# Substitutions in a minibinder for a Mannheimia PTS IIB component

The target is the glucose-like IIB component of a phosphotransferase system (PTS) from Mannheimia.

Target sequence: MFFTKHQVKQGGATHPLTKKENSMSNSLTDKALVVIAALGGKENIVDVYSCITRLRVEVKNTQIVEWDKIKSVGALGVVTSGSVIQSIFGSEAEHYRDEIKRILNI

Starting binder sequence: STLEELAYRYREFLDENRAYVEEAAREPRGINKVDDAFYRAYREDYEALPAEDFEELSLAQDREFERRKAA

This is the structural model for those sequences.
Amino acid sequence: MFFTKHQVKQGGATHPLTKKENSMSNSLTDKALVVIAALGGKENIVDVYSCITRLRVEVKNTQIVEWDKIKSVGALGVVTSGSVIQSIFGSEAEHYRDEIKRILNI
Amino acid sequence: STLEELAYRYREFLDENRAYVEEAAREPRGINKVDDAFYRAYREDYEALPAEDFEELSLAQDREFERRKAA
């Protein structure tokens, strides 16, 4: 069951959270952008999916993938099966899948 | 070690759930549901797995699934 709750609150300015005062680049968006670039960009990405612990991305060309950069954003490991790059993010894997798909509009 | 235990349990899991594994092998992304079912069954063991062992475990699991898919 669910209940609907009016949660939108008009603060002074709207709810725009654009404070970027030296915040660490810790947003999922920033990390996902690094992952996309490391995978060779949108043109190299064929499909994005995941299981609970692994982000799985099929790519066209595995030789241009930058493995160390994927690890640098927090992947515990990066492994391949054929043309599928698997980034082991643990519980964050599904968040990366969703964010990458959002950024790439797929 | 936790790595050796999980690798053994994964092989055992695939043997005990052959029909499920065979169904998964016929699907484009079928390994995902096998891996998720295994993760849910062994969540506490995953929590004990050292971070440096995740790559080796993942490789072992993939090889085992592929071996059964090919057989």

All structures and binding effects described here are computed predictions, not measurements.

## Helix 3, its preceding loop and helix 4

In binder helix 3, N32 touches target Y49 and C51 and hydrogen-bonds to R56 and the S50 backbone. Does N32->D weaken or strengthen the association?

It is predicted to do neither, so the starting binder remains the parent sequence, the best design so far. D32 loses target Y49 and S50 but keeps C51 and forms a salt bridge with R56, while binder S58 gains a backbone hydrogen bond with target R54. The gains may offset the losses.

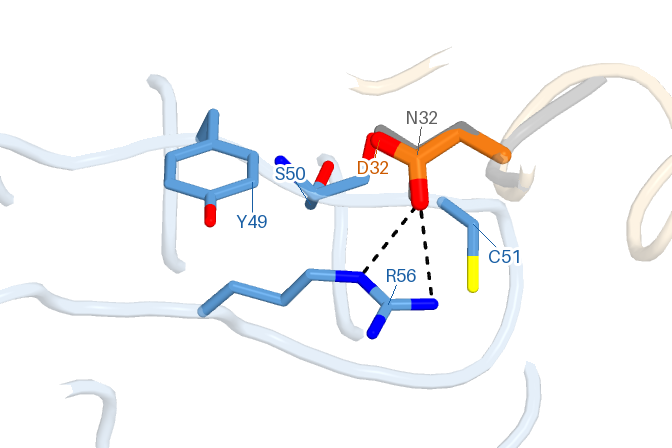
N32->D near target Y49, S50, C51 and R56, with the old binder overlaid on the new pose (old side chain gray, new orange, target blue). These views use one predicted model apiece and draw its polar contacts as dashes; some don't hold up in repeat predictions, and the text doesn't count them.

What happens to affinity when R40->Q replaces a helix 3 arginine resting against target I52?

Predicted affinity falls, and R40 stays. Glutamine still touches I52, so the contacts do not explain the loss.

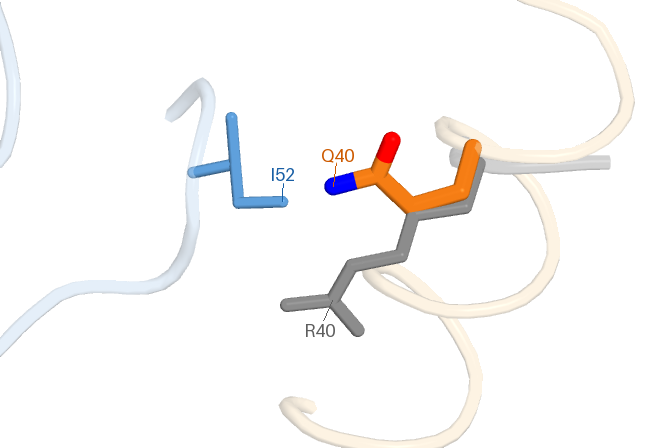
R40->Q beside target I52.

In helix 4, binder F54 lies against target L76 and I88. Is F54->Y harmful or helpful?

Neither, according to the prediction, so F54 remains. Tyrosine covers the same hydrophobic pair, and its hydroxyl seems to add little.

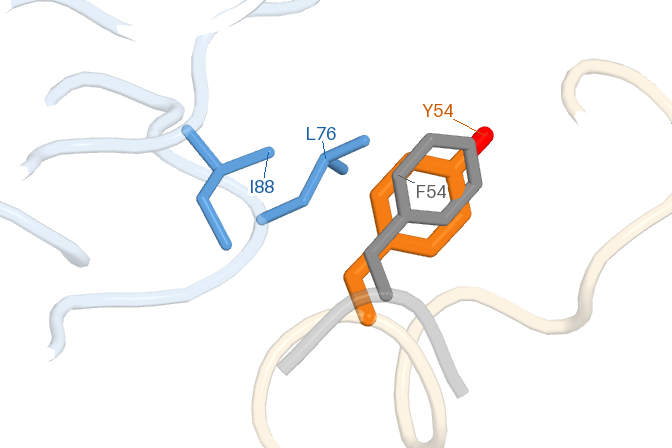
F54->Y with target L76 and I88.

Is there any binding benefit from Y39->M, where a helix 3 tyrosine meets target I52 and T53?

None. It is a large predicted liability and is dropped. The variant cannot be placed reliably on the target, perhaps because flexible methionine is a poor substitute for a broad, rigid ring.

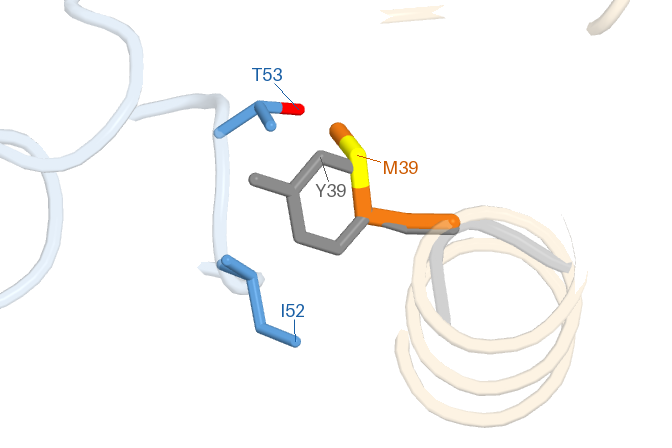
Y39->M overlaid on the parent's pose, with target I52 and T53.

Binder D36, in helix 3, touches target C51 and I52 and hydrogen-bonds to the I52 backbone. Does D36->G raise binding?

It doesn't; it lowers predicted binding sharply, and D36 stays. No dependable bound arrangement emerges. Glycine removes the side chain that probably anchors this spot, and may also loosen the helix.

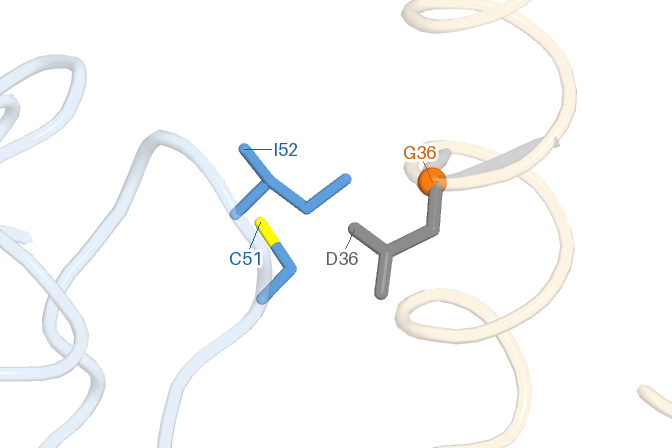
D36->G overlaid on the parent's pose, with target C51 and I52.

In the loop before helix 3, binder R29 forms a salt bridge with target D47 and leans on Y49. In what direction, if any, would R29->G move binding?

Steeply downward, in the prediction, so the variant is discarded. Its placement is uncertain, plausibly because glycine has no side chain to reach either partner.

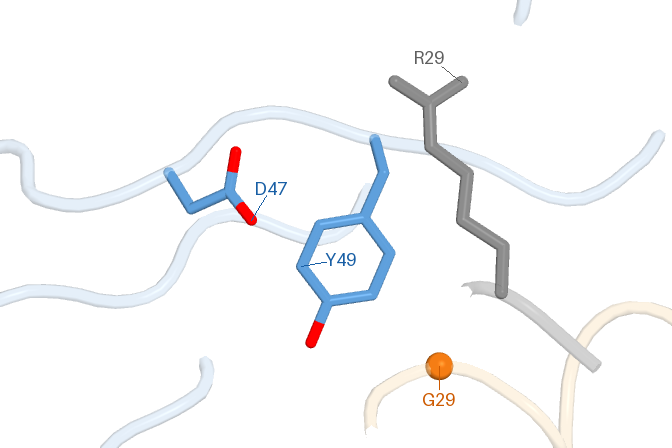
R29->G with target D47 and Y49.

Binder S58, in helix 4, only grazes target R54 and I88. Does S58->A weaken or strengthen the association?

It strengthens the modelled association and enters the parent sequence. A58 settles against target I88. A methyl group probably suits that nonpolar neighbor better than a hydroxyl, and alanine also favors a helix.

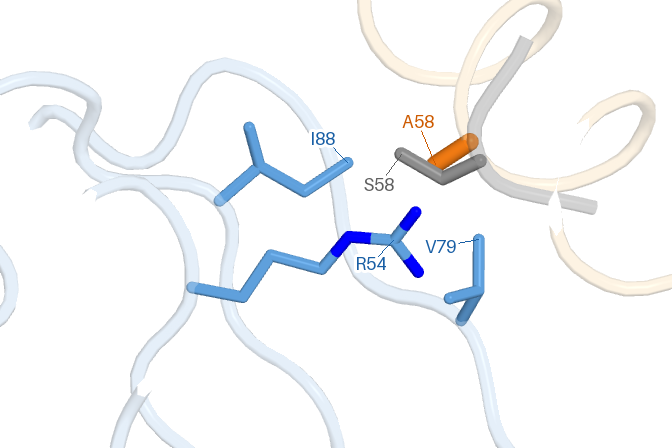
S58->A with target R54, V79 and I88.

## Around target D47 and Y49

What happens to affinity when R29->H replaces the loop arginine that pairs with target D47 and touches Y49?

Predicted affinity rises, and H29 joins A58 in the parent sequence. Histidine keeps the Y49 contact and exchanges the salt bridge for a hydrogen bond to D47. Its compact ring may hold both partners while giving up less freedom of movement than arginine.

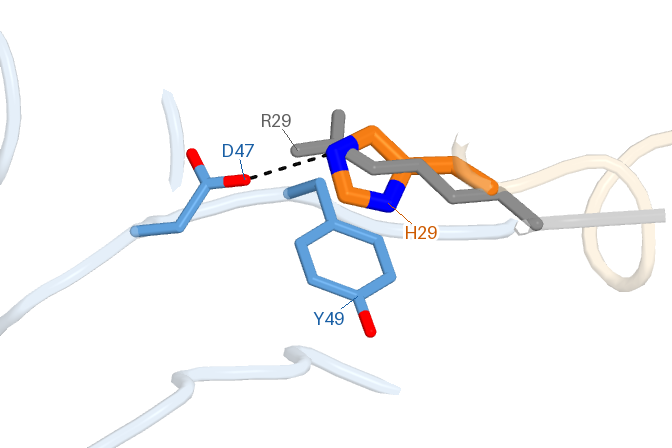
R29->H with target D47 and Y49.

Binder N32 now touches target C51 and hydrogen-bonds to R56 and the S50 backbone. Is N32->F harmful or helpful?

Very harmful, the prediction suggests, so N32 stays. F32 lies against target Y49 and R56 without either hydrogen bond. Binder H29 switches its hydrogen bond from target D47 to Y49, and binder A58 gains contact with target V79. Position 32 seems to need a small polar partner for R56, which asparagine and aspartate both supply.

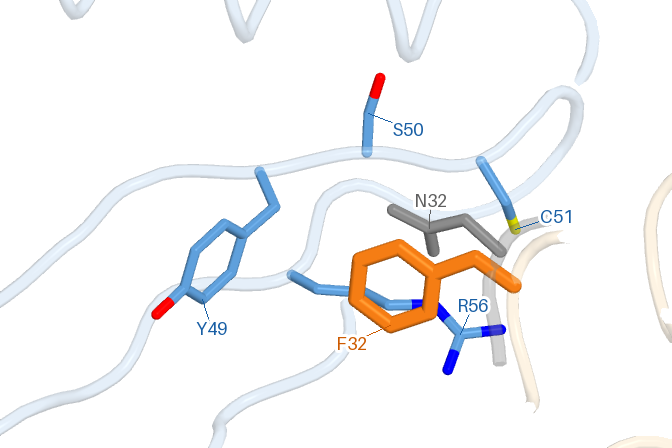
N32->F with target Y49, S50, C51 and R56.

Is there any benefit from H29->N, replacing the loop histidine that bonds to target D47 and rests on Y49?

None. It is a serious liability for computed binding, and H29 remains. N29 touches and hydrogen-bonds to Y49 but loses D47. Engaging both may be what separates arginine and histidine from asparagine and glycine.

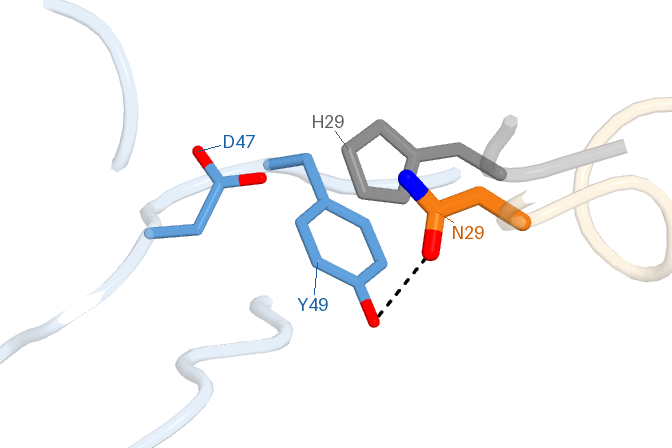
H29->N with target D47 and Y49.

## The target's strands and the edges of the interface

In helix 4, binder D62 makes a salt bridge with target R54 and a hydrogen bond with Q86. Does D62->Y raise binding?

It doesn't; predicted binding drops greatly, and the substitution is set aside. Y62 lies against target S81 and Q86, both polar links disappear, and the binder shifts. The ring is probably too bulky for this polar site.

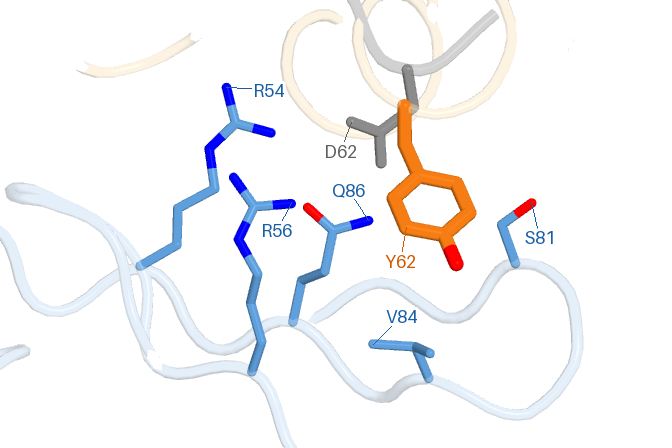
D62->Y with target R54, R56, S81, V84 and Q86.

Binder A51, in helix 4, just brushes target L76. Which way, if any, would A51->D move binding?

Predicted binding stays put, as does the parent sequence. D51 makes fuller contact with L76, but a charged group probably gains little against leucine.

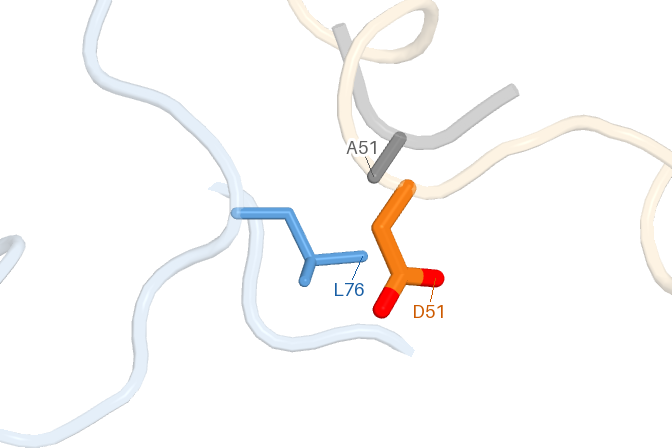
A51->D beside target L76.

Does I31->V, shortening a helix 3 side chain that scarcely reaches target R56, weaken or strengthen the association?

It is expected to do neither, and I31 is retained. Valine's contact with R56 is just as marginal, suggesting that the missing carbon did little at the interface.

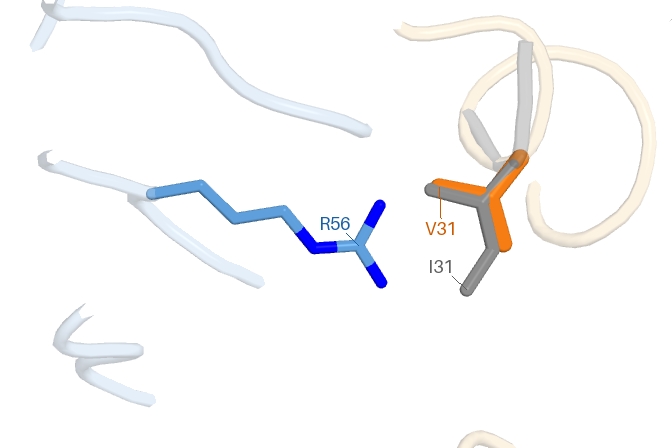
I31->V beside target R56.

What happens to affinity when D62->N removes the charge from the binder's helix 4 partner of target R54 and Q86?

Computed affinity rises, and N62 is carried into the parent sequence. It hydrogen-bonds to both R54 and Q86, while binder N32 and A58 pick up contacts with target Y49 and V79, respectively. Unlike tyrosine, asparagine preserves aspartate's size and polar partners, and it may cost less to bury than a charge.

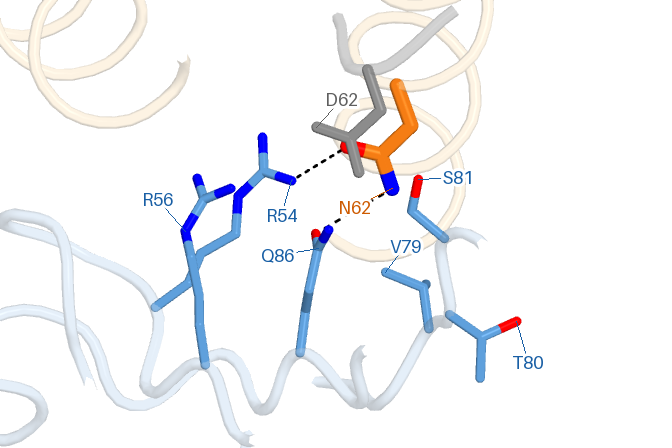
D62->N with target R54, R56, V79, T80, S81 and Q86.

Binder E55, in helix 4, forms a salt bridge with target K71, touches G77 and V79, and hydrogen-bonds to the V78 backbone. Is E55->I harmful or helpful?

Harmful, by prediction, so E55 stays. I55 keeps only the G77 contact. Binder A58 also loses target V79, and binder D36 comes near the like-charged target E94. Losing glutamate's two polar links is a likely cause.

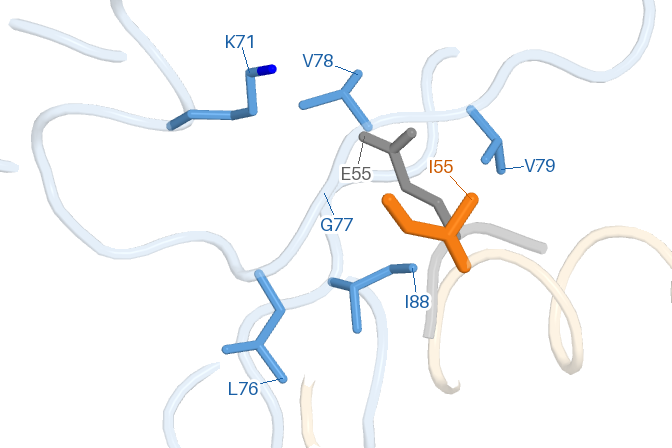
E55->I with target K71, L76, G77, V78, V79 and I88.

Is there any benefit from Q61->R, where a helix 4 glutamine hydrogen-bonds to target R54?

None. Predicted binding is far weaker, and Q61 is kept. The hydrogen bond gives way to a positive charge close to R54, and the two arginines probably repel each other.

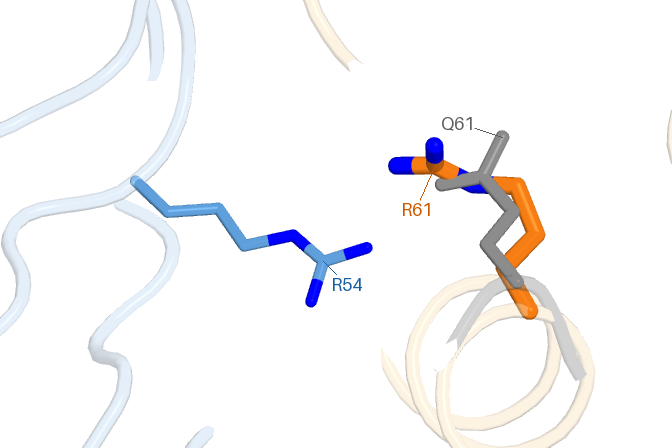
Q61->R beside target R54.

Binder A25, in helix 2, has no consistent contact with the target. Does A25->L raise binding?

It doesn't; modelled binding is flat, and A25 remains. Leucine finds no lasting contact either, presumably because the position is too far from the target.

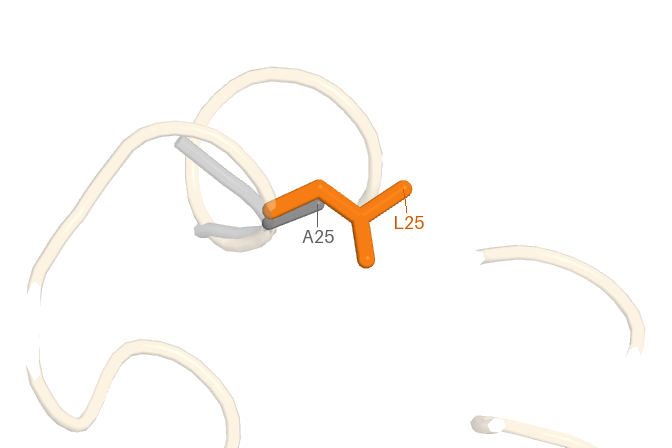
A25->L, with no target residue near enough to draw.

## The whole interface

The best design overall carries R29->H/S58->A/D62->N. It is predicted to bind far better than the starting binder, and its interface is modelled with confidence.

Final binder sequence: STLEELAYRYREFLDENRAYVEEAAREPHGINKVDDAFYRAYREDYEALPAEDFEELALAQNREFERRKAA

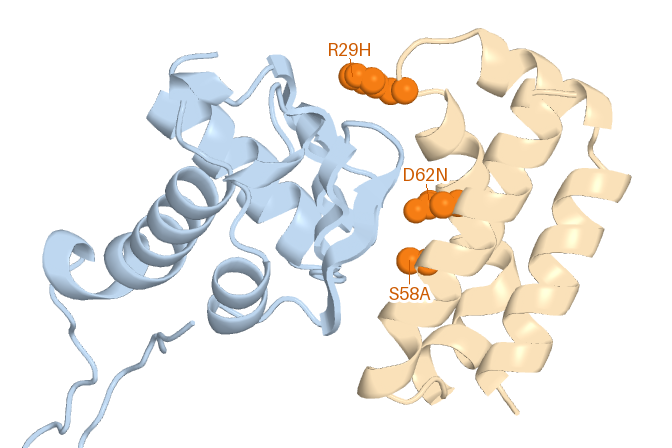
The final complex, with the target pale blue, the binder pale orange and the substituted side chains as orange spheres.

What does this target want from a binder?

In the loop, the predictions favor a residue at binder position 29 that engages both target D47 and Y49, with histidine ahead of arginine. In helix 3, they favor asparagine or aspartate at 32 facing target R56, and D36, Y39 and R40 around target I52. Binder D35 forms salt bridges with target R54 and R56, though no variant tests it.

In helix 4, they favor an aromatic ring at 54 over target L76 and I88, glutamate at 55 for target K71 and the V78 backbone, and alanine at 58 near target V79, which the untested binder L59 also touches. Neutral amides at 61 and 62 suit target R54, with the latter also reaching Q86.

The predictions argue against glycine at binder positions 29 or 36, asparagine at 29, bulky rings at 32 or 62, and a positive charge at 61. They also disfavor methionine at 39, glutamine at 40 and isoleucine at 55. The substitutions tried at the peripheral positions 25, 31 and 51 make little predicted difference.